Researcher: The target is a cyclic nucleotide-binding domain-containing protein from Alphaproteobacteria: MLFNRSKASLGKIFQNGETIIKQYDPPGAMFIILEGRVQIWVDDGDKEPFLVAVLEKDNVFGGVSLYDSSPRISTAQALGRVRVLSVDKRGFLQWLGEDPAFALRILLKMAERIRTLIAQLVSLRREVRELRRKIGRPL

The starting design is an 80-residue minibinder: RFEEYLERFIEFVEEFLEFLDDFLDFLRDDPDPDPETIKFIVLMLLAHFEFAEGNAVFLEKMYERLRDEFFDDDDDDDRR

Modelled complex:
């Protein structure tokens, strides 16, 4: 279908600072980074949004909407020039079935990111335990 | 309580990684897995990871506010 045609090589280009996904927008496509980097931001009602991640080639974002049809949970913004592939649920699932190497590549990138996340959380746990000792009470 | 929530979240992320590693091994070892099941699991993993990534940064932000509250607010109040 769409993935069996050269359309996947075209992608969409975003310039520095352009918004790819806006938090709270209706559900829509998932995106795969072909070239460049993307910043993920979340606004939780505080005065300033906070940076969640900086994603690169072969990282995927926007998948929550495909999974549960919820409004967008974050804002994705181009960091420099970015090329992304926009994929709906049917197309993504078809691509996974037709290209097992693609599925493996996505999952290996996810595992890499999870290990980094765990290291960050363990470091945070150490800081929390040190603060608790200094103040003499639980946090 | 923040510390208790952080501990449970670390356990969740560690279990998530363990599941992902097991799933990767399954994909490498099994020559003919059910393709519809694989597609659903991959989508589920992607969505749950996006939630986990956001939550981890949120927890770091919350810790920074708690830390500042204990040190910076007291000093600032005295200096005004």
């Amino acid at each position: 279908m769409l993935f069996n045609r050269s359309k996947a090589s075209l992608g969409k280009i975003f310039q520095n600072g352009e918004t790819i996904i806006k938090q709270y927008d209706p559900p829509g496509a998932m995106f795969i980074i072909l070239e460049g980097r993307v910043q993920i931001w979340v606004d939780d009602g505080d005065k300033e949004p906070f940076l969640v991640a900086v994603l690169e080639k072969d990282n995927v974002f926007g998948g929550v909407s495909l999974y549960d049809s919820s409004p967008r949970i974050s804002t994705a913004q181009a960091l420099g020039r970015v090329r992304v592939l926009s994929v709906d649920k049917r197309g993504f699932l078809q691509w996974l079935g037709e290209d097992p190497a693609f599925a493996l590549r996505i999952l290996l990138k996810m595992a890499e990111r999870i290990r980094t996340l765990i290291a960050q959380l363990v470091s945070l746990r150490r800081e929390v335990r040190e603060l608790r000792r200094k103040i003499g009470r639980p946090l | 309580r923040f510390e208790e929530y952080l501990e449970r979240f670390i356990e969740f992320v560690e279990e998530f990684l363990e599941f992902l590693d097991d799933f990767l091994d399954f994909l490498r070892d099994d020559p003919d897995p059910d393709p519809e099941t694989i597609k659903f699991i991959v989508l589920m993993l992607l969505a749950h990871f996006e939630f986990a990534e956001g939550n981890a940064v949120f927890l770091e932000k919350m810790y920074e506010r708690l830390r500042d509250e204990f040190f910076d607010d007291d000093d600032d109040d005295d200096r005004r």

Where do they meet?

Modeller: The binder's first helix lies along a helical stretch of the target, from Leu107 to Arg132, that mixes hydrophobic side chains with arginines. Its second helix reaches across to target Phe50, Val64, Tyr67 and Phe92. All structures here are computed, and every binding outcome is predicted from them rather than measured.

Researcher: The first step is binder Asp68 to Arg, on the second helix. The aspartate has no lasting contact with the target. What happens?

Modeller: Predicted binding is unchanged. Arginine finds no partner either, so the reversed charge probably sits too far away to matter. The starting design remains the baseline.

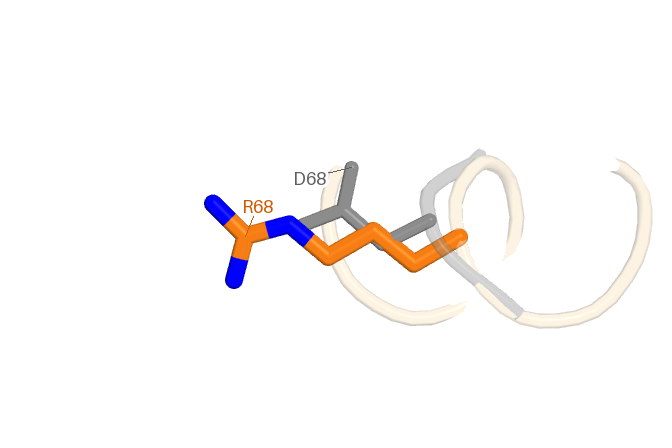
Binder Asp68 to Arg, old side chain gray and new orange, with no target residue (blue in these close-ups) near enough to draw. These views use one predicted model apiece and draw its polar contacts as dashes; only those that persist from model to model count as bonds in the text.

Researcher: What about binder Leu20 to Arg, Val42 to Leu and Phe70 to Met? Leu20 touches target Leu107, Met110 and Ala111; Val42 meets target Phe92, Leu96 and Leu107; Phe70 rests on target Ile135.

Modeller: The predicted effect is neutral, so none is kept. Arg20 retains the leucine's contacts and hydrogen-bonds to the backbone of target Leu107, but approaches the like-charged target Arg115, which loses its salt bridge to binder Asp21. Leu42 and Met70 still have hydrophobic partners. Gains and losses may cancel.

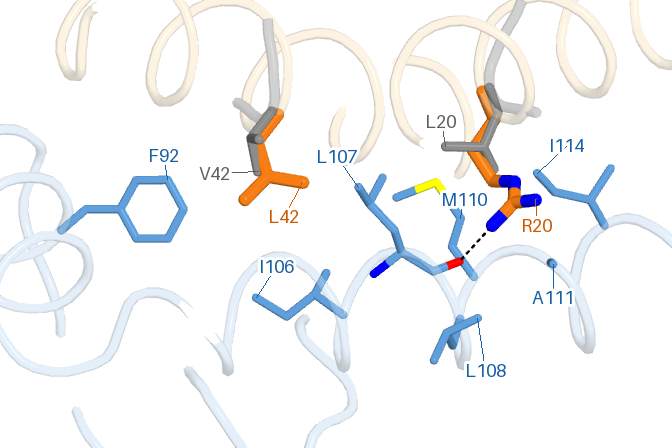
Binder Leu20 to Arg and Val42 to Leu, with target Phe92, Leu107 and Met110.

Researcher: And binder Arg1 to Asn? The arginine only grazes target Leu139.

Modeller: The design is about as likely to bind, by the model, and the baseline stays. Asn1 settles against target Leu139, but contact between chain ends seems to count for little.

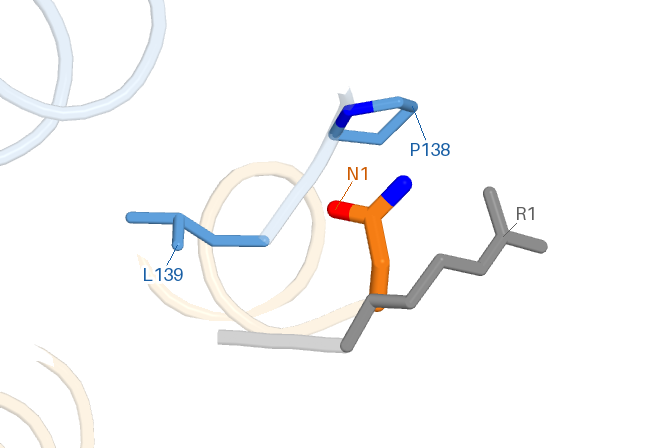
Binder Arg1 to Asn, beside target Pro138 and Leu139.

Researcher: Binder Arg28, on the first helix, brushes target Leu108. What does Arg28 to Tyr do?

Modeller: It leaves predicted binding unchanged and is dropped. The ring makes no stable target contact, so its hydrophobic surface apparently goes unused.

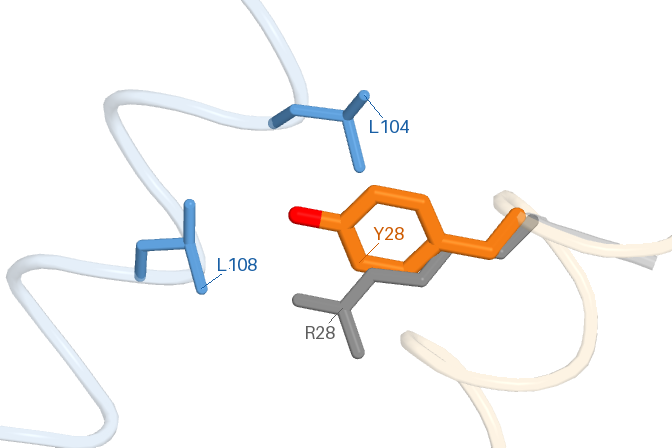
Binder Arg28 to Tyr, near target Leu104 and Leu108.

Researcher: Next come binder Glu7 to Arg, Leu17 to Phe and Phe51 to Leu. Glu7 forms salt bridges with target Arg125 and Arg129, Leu17 sits among target Ala111, Ile114, Arg115 and Ile118, and Phe51 touches target Val64 and Ile73.

Modeller: Predicted binding is sharply reduced, and the baseline stands. The binder cannot be placed reliably, so its new contacts are unknown. Repulsion between arginines is plausible, as is crowding at position 17, but no substitution is isolated.

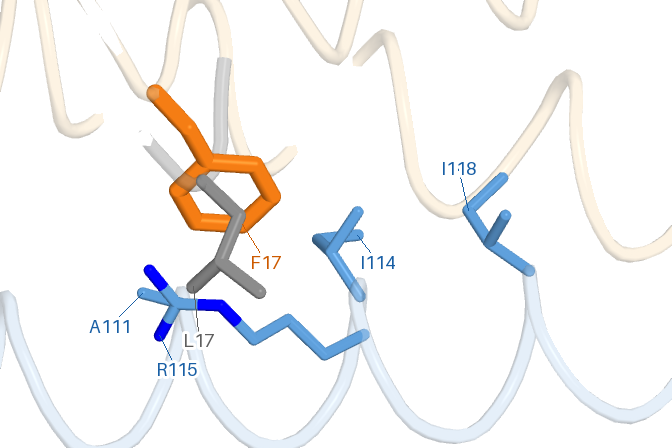
Binder Leu17 to Phe, with target Ala111, Ile114, Arg115 and Ile118.

Researcher: How about binder Ala47 to Ile? This second-helix alanine lies against target Val64 and Tyr67.

Modeller: That is predicted to boost binding, and it becomes the baseline. Ile47 rests on target Tyr67 alone, while binder Pro35 and Lys39 now reach target Gly97, and binder Glu50 hydrogen-bonds to the backbone of target Val64. Some packing on target Phe92 is lost. The larger side chain may cover the tyrosine better and shift how the helix sits.

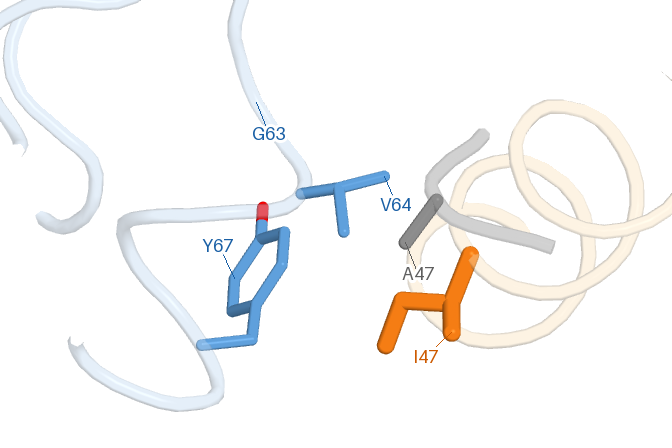
Binder Ala47 to Ile, with target Gly63, Val64 and Tyr67.

Researcher: Now take binder Phe49 to Gln, Lys61 to Arg and Glu64 to Asp. Phe49 contacts target Met110, Arg113 and Ile114. Lys61 pairs with target Asp44 and touches target Phe50, which binder Glu64 only skims.

Modeller: The predicted effect is positive, and all three join the baseline. Arg61 keeps the salt bridge and ring contact, adding a hydrogen bond to the backbone of target Glu48. Gln49 still meets target Arg113 and Ile114, while Asp64 has no steady partner. Arginine's ability to donate hydrogen bonds in several directions could explain the gain, though the credit belongs to the group.

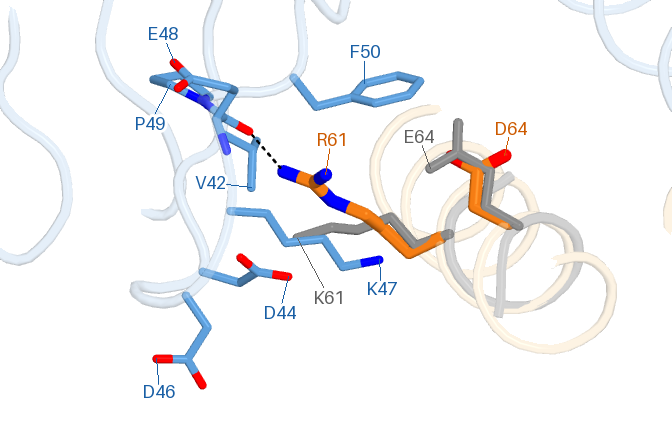
Binder Lys61 to Arg and Glu64 to Asp, with target Asp44, Glu48 and Phe50.

Researcher: Binder Glu14 leans on target Ile118. What follows from Glu14 to Asp?

Modeller: Predicted binding is unchanged, so glutamate stays. The shorter side chain scarcely reaches target Ile118, suggesting that this contact is minor.

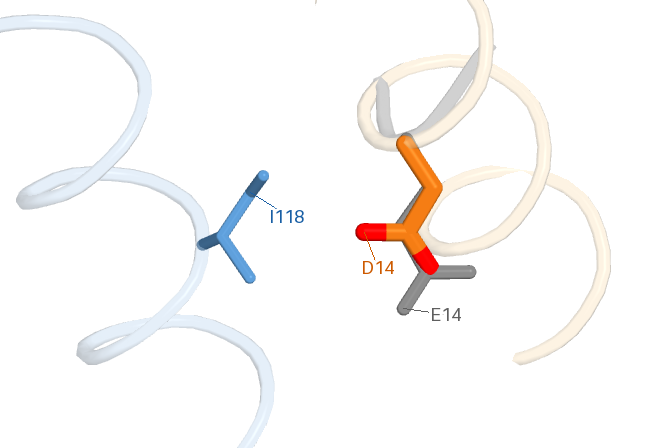
Binder Glu14 to Asp, beside target Ile118.

Researcher: And binder Glu60 to Arg, where the glutamate touches target Phe50 and Leu124?

Modeller: The predicted effect is neutral, and the baseline holds. Arg60 keeps both contacts and adds a salt bridge to target Glu127. The contacts don't explain why that brings no benefit.

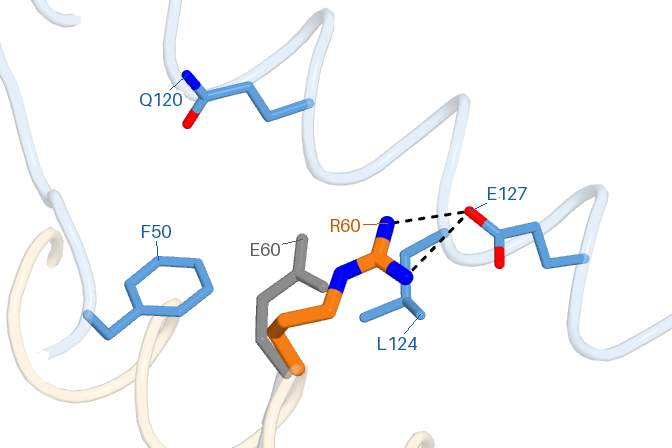
Binder Glu60 to Arg, with target Phe50, Leu124 and Glu127.

Researcher: The next step combines binder Glu3 to Asn, Phe16 to Tyr and Leu46 to Tyr. Glu3 touches target Val128, pairs with target Arg132 and shares a backbone hydrogen bond with target Leu139. Phe16 meets target Ile114, and Leu46 nestles among target Val60, Phe92 and Met110.

Modeller: This design is far less likely to bind, by the model, and is discarded. Asn3 makes only glancing contact, while Tyr16 keeps its partner. Tyr46 hydrogen-bonds to the backbone of target Val60 but loses target Phe92. A bulky, polar-tipped ring may suit that hydrophobic pocket poorly, although the other substitutions could contribute.

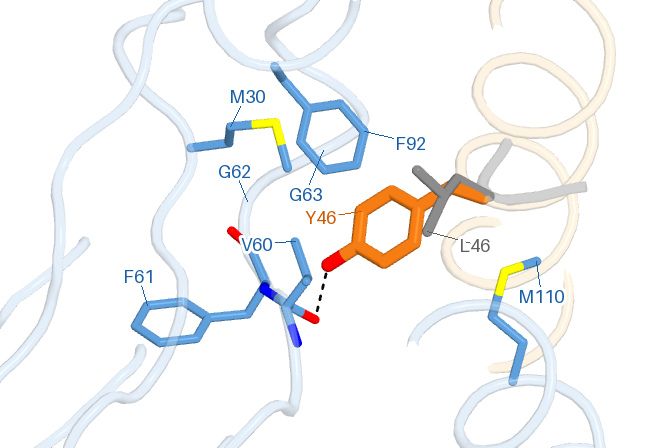
Binder Leu46 to Tyr, with target Val60, Gly63, Phe92 and Met110.

Researcher: What about binder Glu3 to Arg alone, starting from those same contacts with target Val128, Arg132 and Leu139?

Modeller: Predicted binding is unchanged, and Glu3 stays. The salt bridge and backbone bond disappear, and Arg3 sits near the positive target Arg132. Those links appear dispensable, which points toward positions 16 or 46 in the previous step.

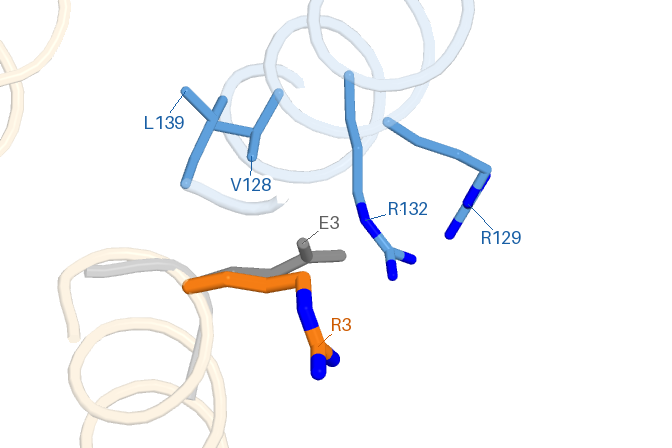
Binder Glu3 to Arg, with target Val128, Arg132 and Leu139.

Researcher: Consider binder Phe2 to Asp, Arg61 to Trp and Phe70 to Arg. Phe2 contacts target Val128 and Leu139, Arg61 engages target Asp44, Glu48 and Phe50, and Phe70 covers target Leu131 and Ile135.

Modeller: The predicted effect is strongly negative, so none carries forward. Asp2 loses its hold, and Arg70 hardly reaches target Ile135. Trp61 lies against target Val42, Asp44 and Phe50 without the salt bridge or hydrogen bond. Lost hydrophobic cover and lost polar links may both matter.

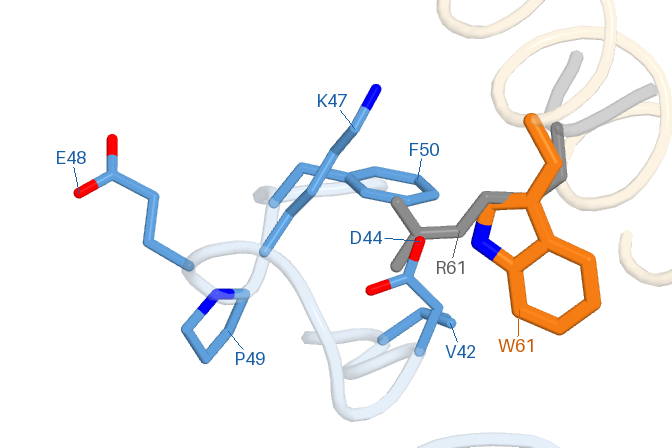
Binder Arg61 to Trp, with target Val42, Asp44, Glu48 and Phe50.

Researcher: What of binder Asp21 to Glu, Ala52 to Thr and Glu60 to Asp? Asp21 pairs with target Arg115, Ala52 grazes target Leu117, and Glu60 meets target Phe50 and Leu124.

Modeller: Together they leave predicted binding unchanged and are set aside. Glu21 preserves the salt bridge, Thr52 remains peripheral, and Asp60 keeps only target Phe50. Largely conserved chemistry probably explains the tolerance.

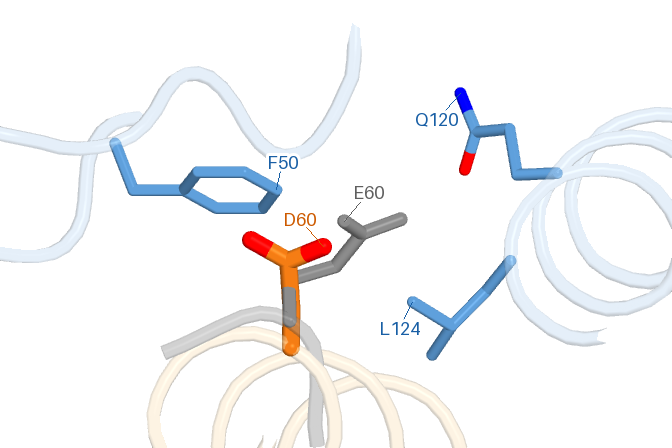
Binder Glu60 to Asp, with target Phe50, Gln120 and Leu124.

Researcher: Binder Val42 sits against target Phe92, Leu96 and Leu107. How does Val42 to Ile fare?

Modeller: It is about as likely to bind, by the model, so valine remains. Ile42 touches target Leu96 and Leu107. As with leucine earlier, a little extra bulk seems acceptable but unrewarded.

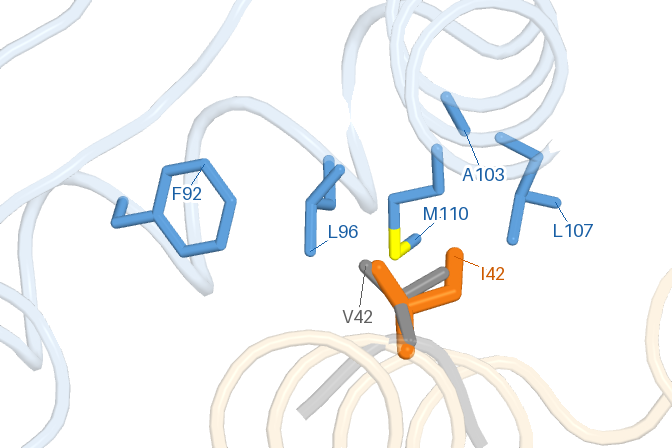
Binder Val42 to Ile, with target Phe92, Leu96 and Leu107.

Researcher: Next are binder Gln49 to Thr, Glu50 to Met and Arg61 to Tyr. Gln49 touches target Arg113 and Ile114, Glu50 meets target Val64, and Arg61 holds target Asp44, Glu48 and Phe50.

Modeller: These are predicted to diminish binding, and the baseline stays. Thr49 adds target Met110, and Met50 spreads onto target Val60, Phe61 and Gly63, but Tyr61 merely touches target Asp44. Losing the arginine's interactions may outweigh the added packing, though this step cannot separate the effects.

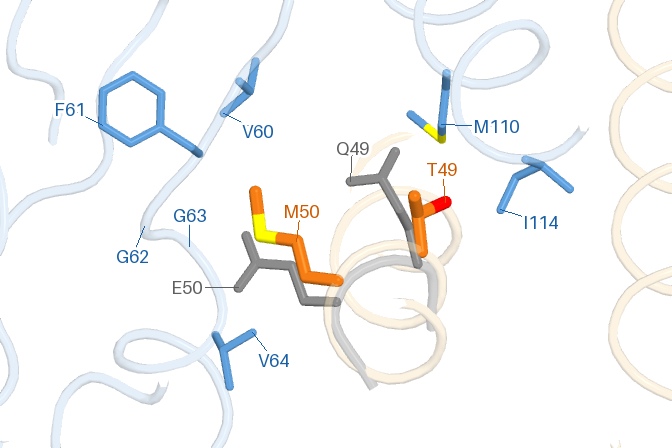
Binder Glu50 to Met and Gln49 to Thr, with target Val60, Val64, Met110 and Ile114.

Researcher: And binder Arg1 to Phe, Leu17 to Tyr and Lys39 to Leu? Arg1 skims target Leu139, Leu17 lies among target Ala111, Ile114, Arg115 and Ile118, and Lys39 touches target Leu93 and Gly97.

Modeller: Predicted binding is reduced, and none is kept. Phe1 meets target Pro138 and Leu139, Tyr17 adds a hydrogen bond to target Arg115, and Leu39 contacts target Lys89, Phe92 and Leu93. Meanwhile, binder Pro35, Val42 and Leu46 lose packing. The second helix may be seated less well, but the responsible substitution is unclear.

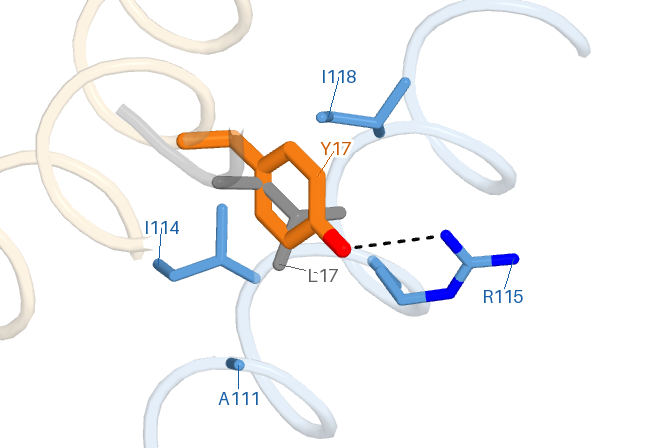
Binder Leu17 to Tyr, with target Ala111, Ile114, Arg115 and Ile118.

Researcher: Which design is best overall?

Modeller: The one carrying Ala47 to Ile, Phe49 to Gln, Lys61 to Arg and Glu64 to Asp, whose predicted binding is greatly improved over the start: RFEEYLERFIEFVEEFLEFLDDFLDFLRDDPDPDPETIKFIVLMLLIHQEFAEGNAVFLERMYDRLRDEFFDDDDDDDRR

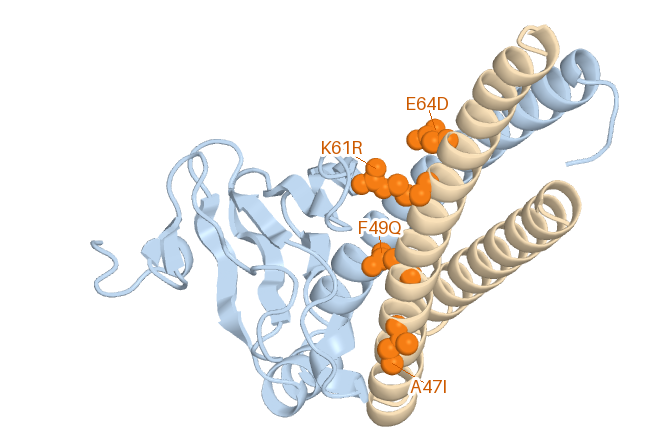
The final complex, target pale blue and binder pale orange, with side chains that differ from the start as orange spheres.

Researcher: What does this target want from a binder?

Modeller: The predictions favor a hydrophobic face, with binder Ile10, Leu17 and Leu24 along the target helix and Val42 and Leu46 near target Phe92. They favor isoleucine at binder position 47, against target Tyr67, and arginine at 61, facing target Asp44 and Glu48, accompanied by binder Gln49 and Asp64.

On the evidence of grouped substitutions only, they also favor an acid at binder position 7 and hydrophobic side chains at 2 and 70, and argue against aromatic rings at 17, 46 and 61. An added salt bridge or extra contact at the margins brings no predicted gain by itself.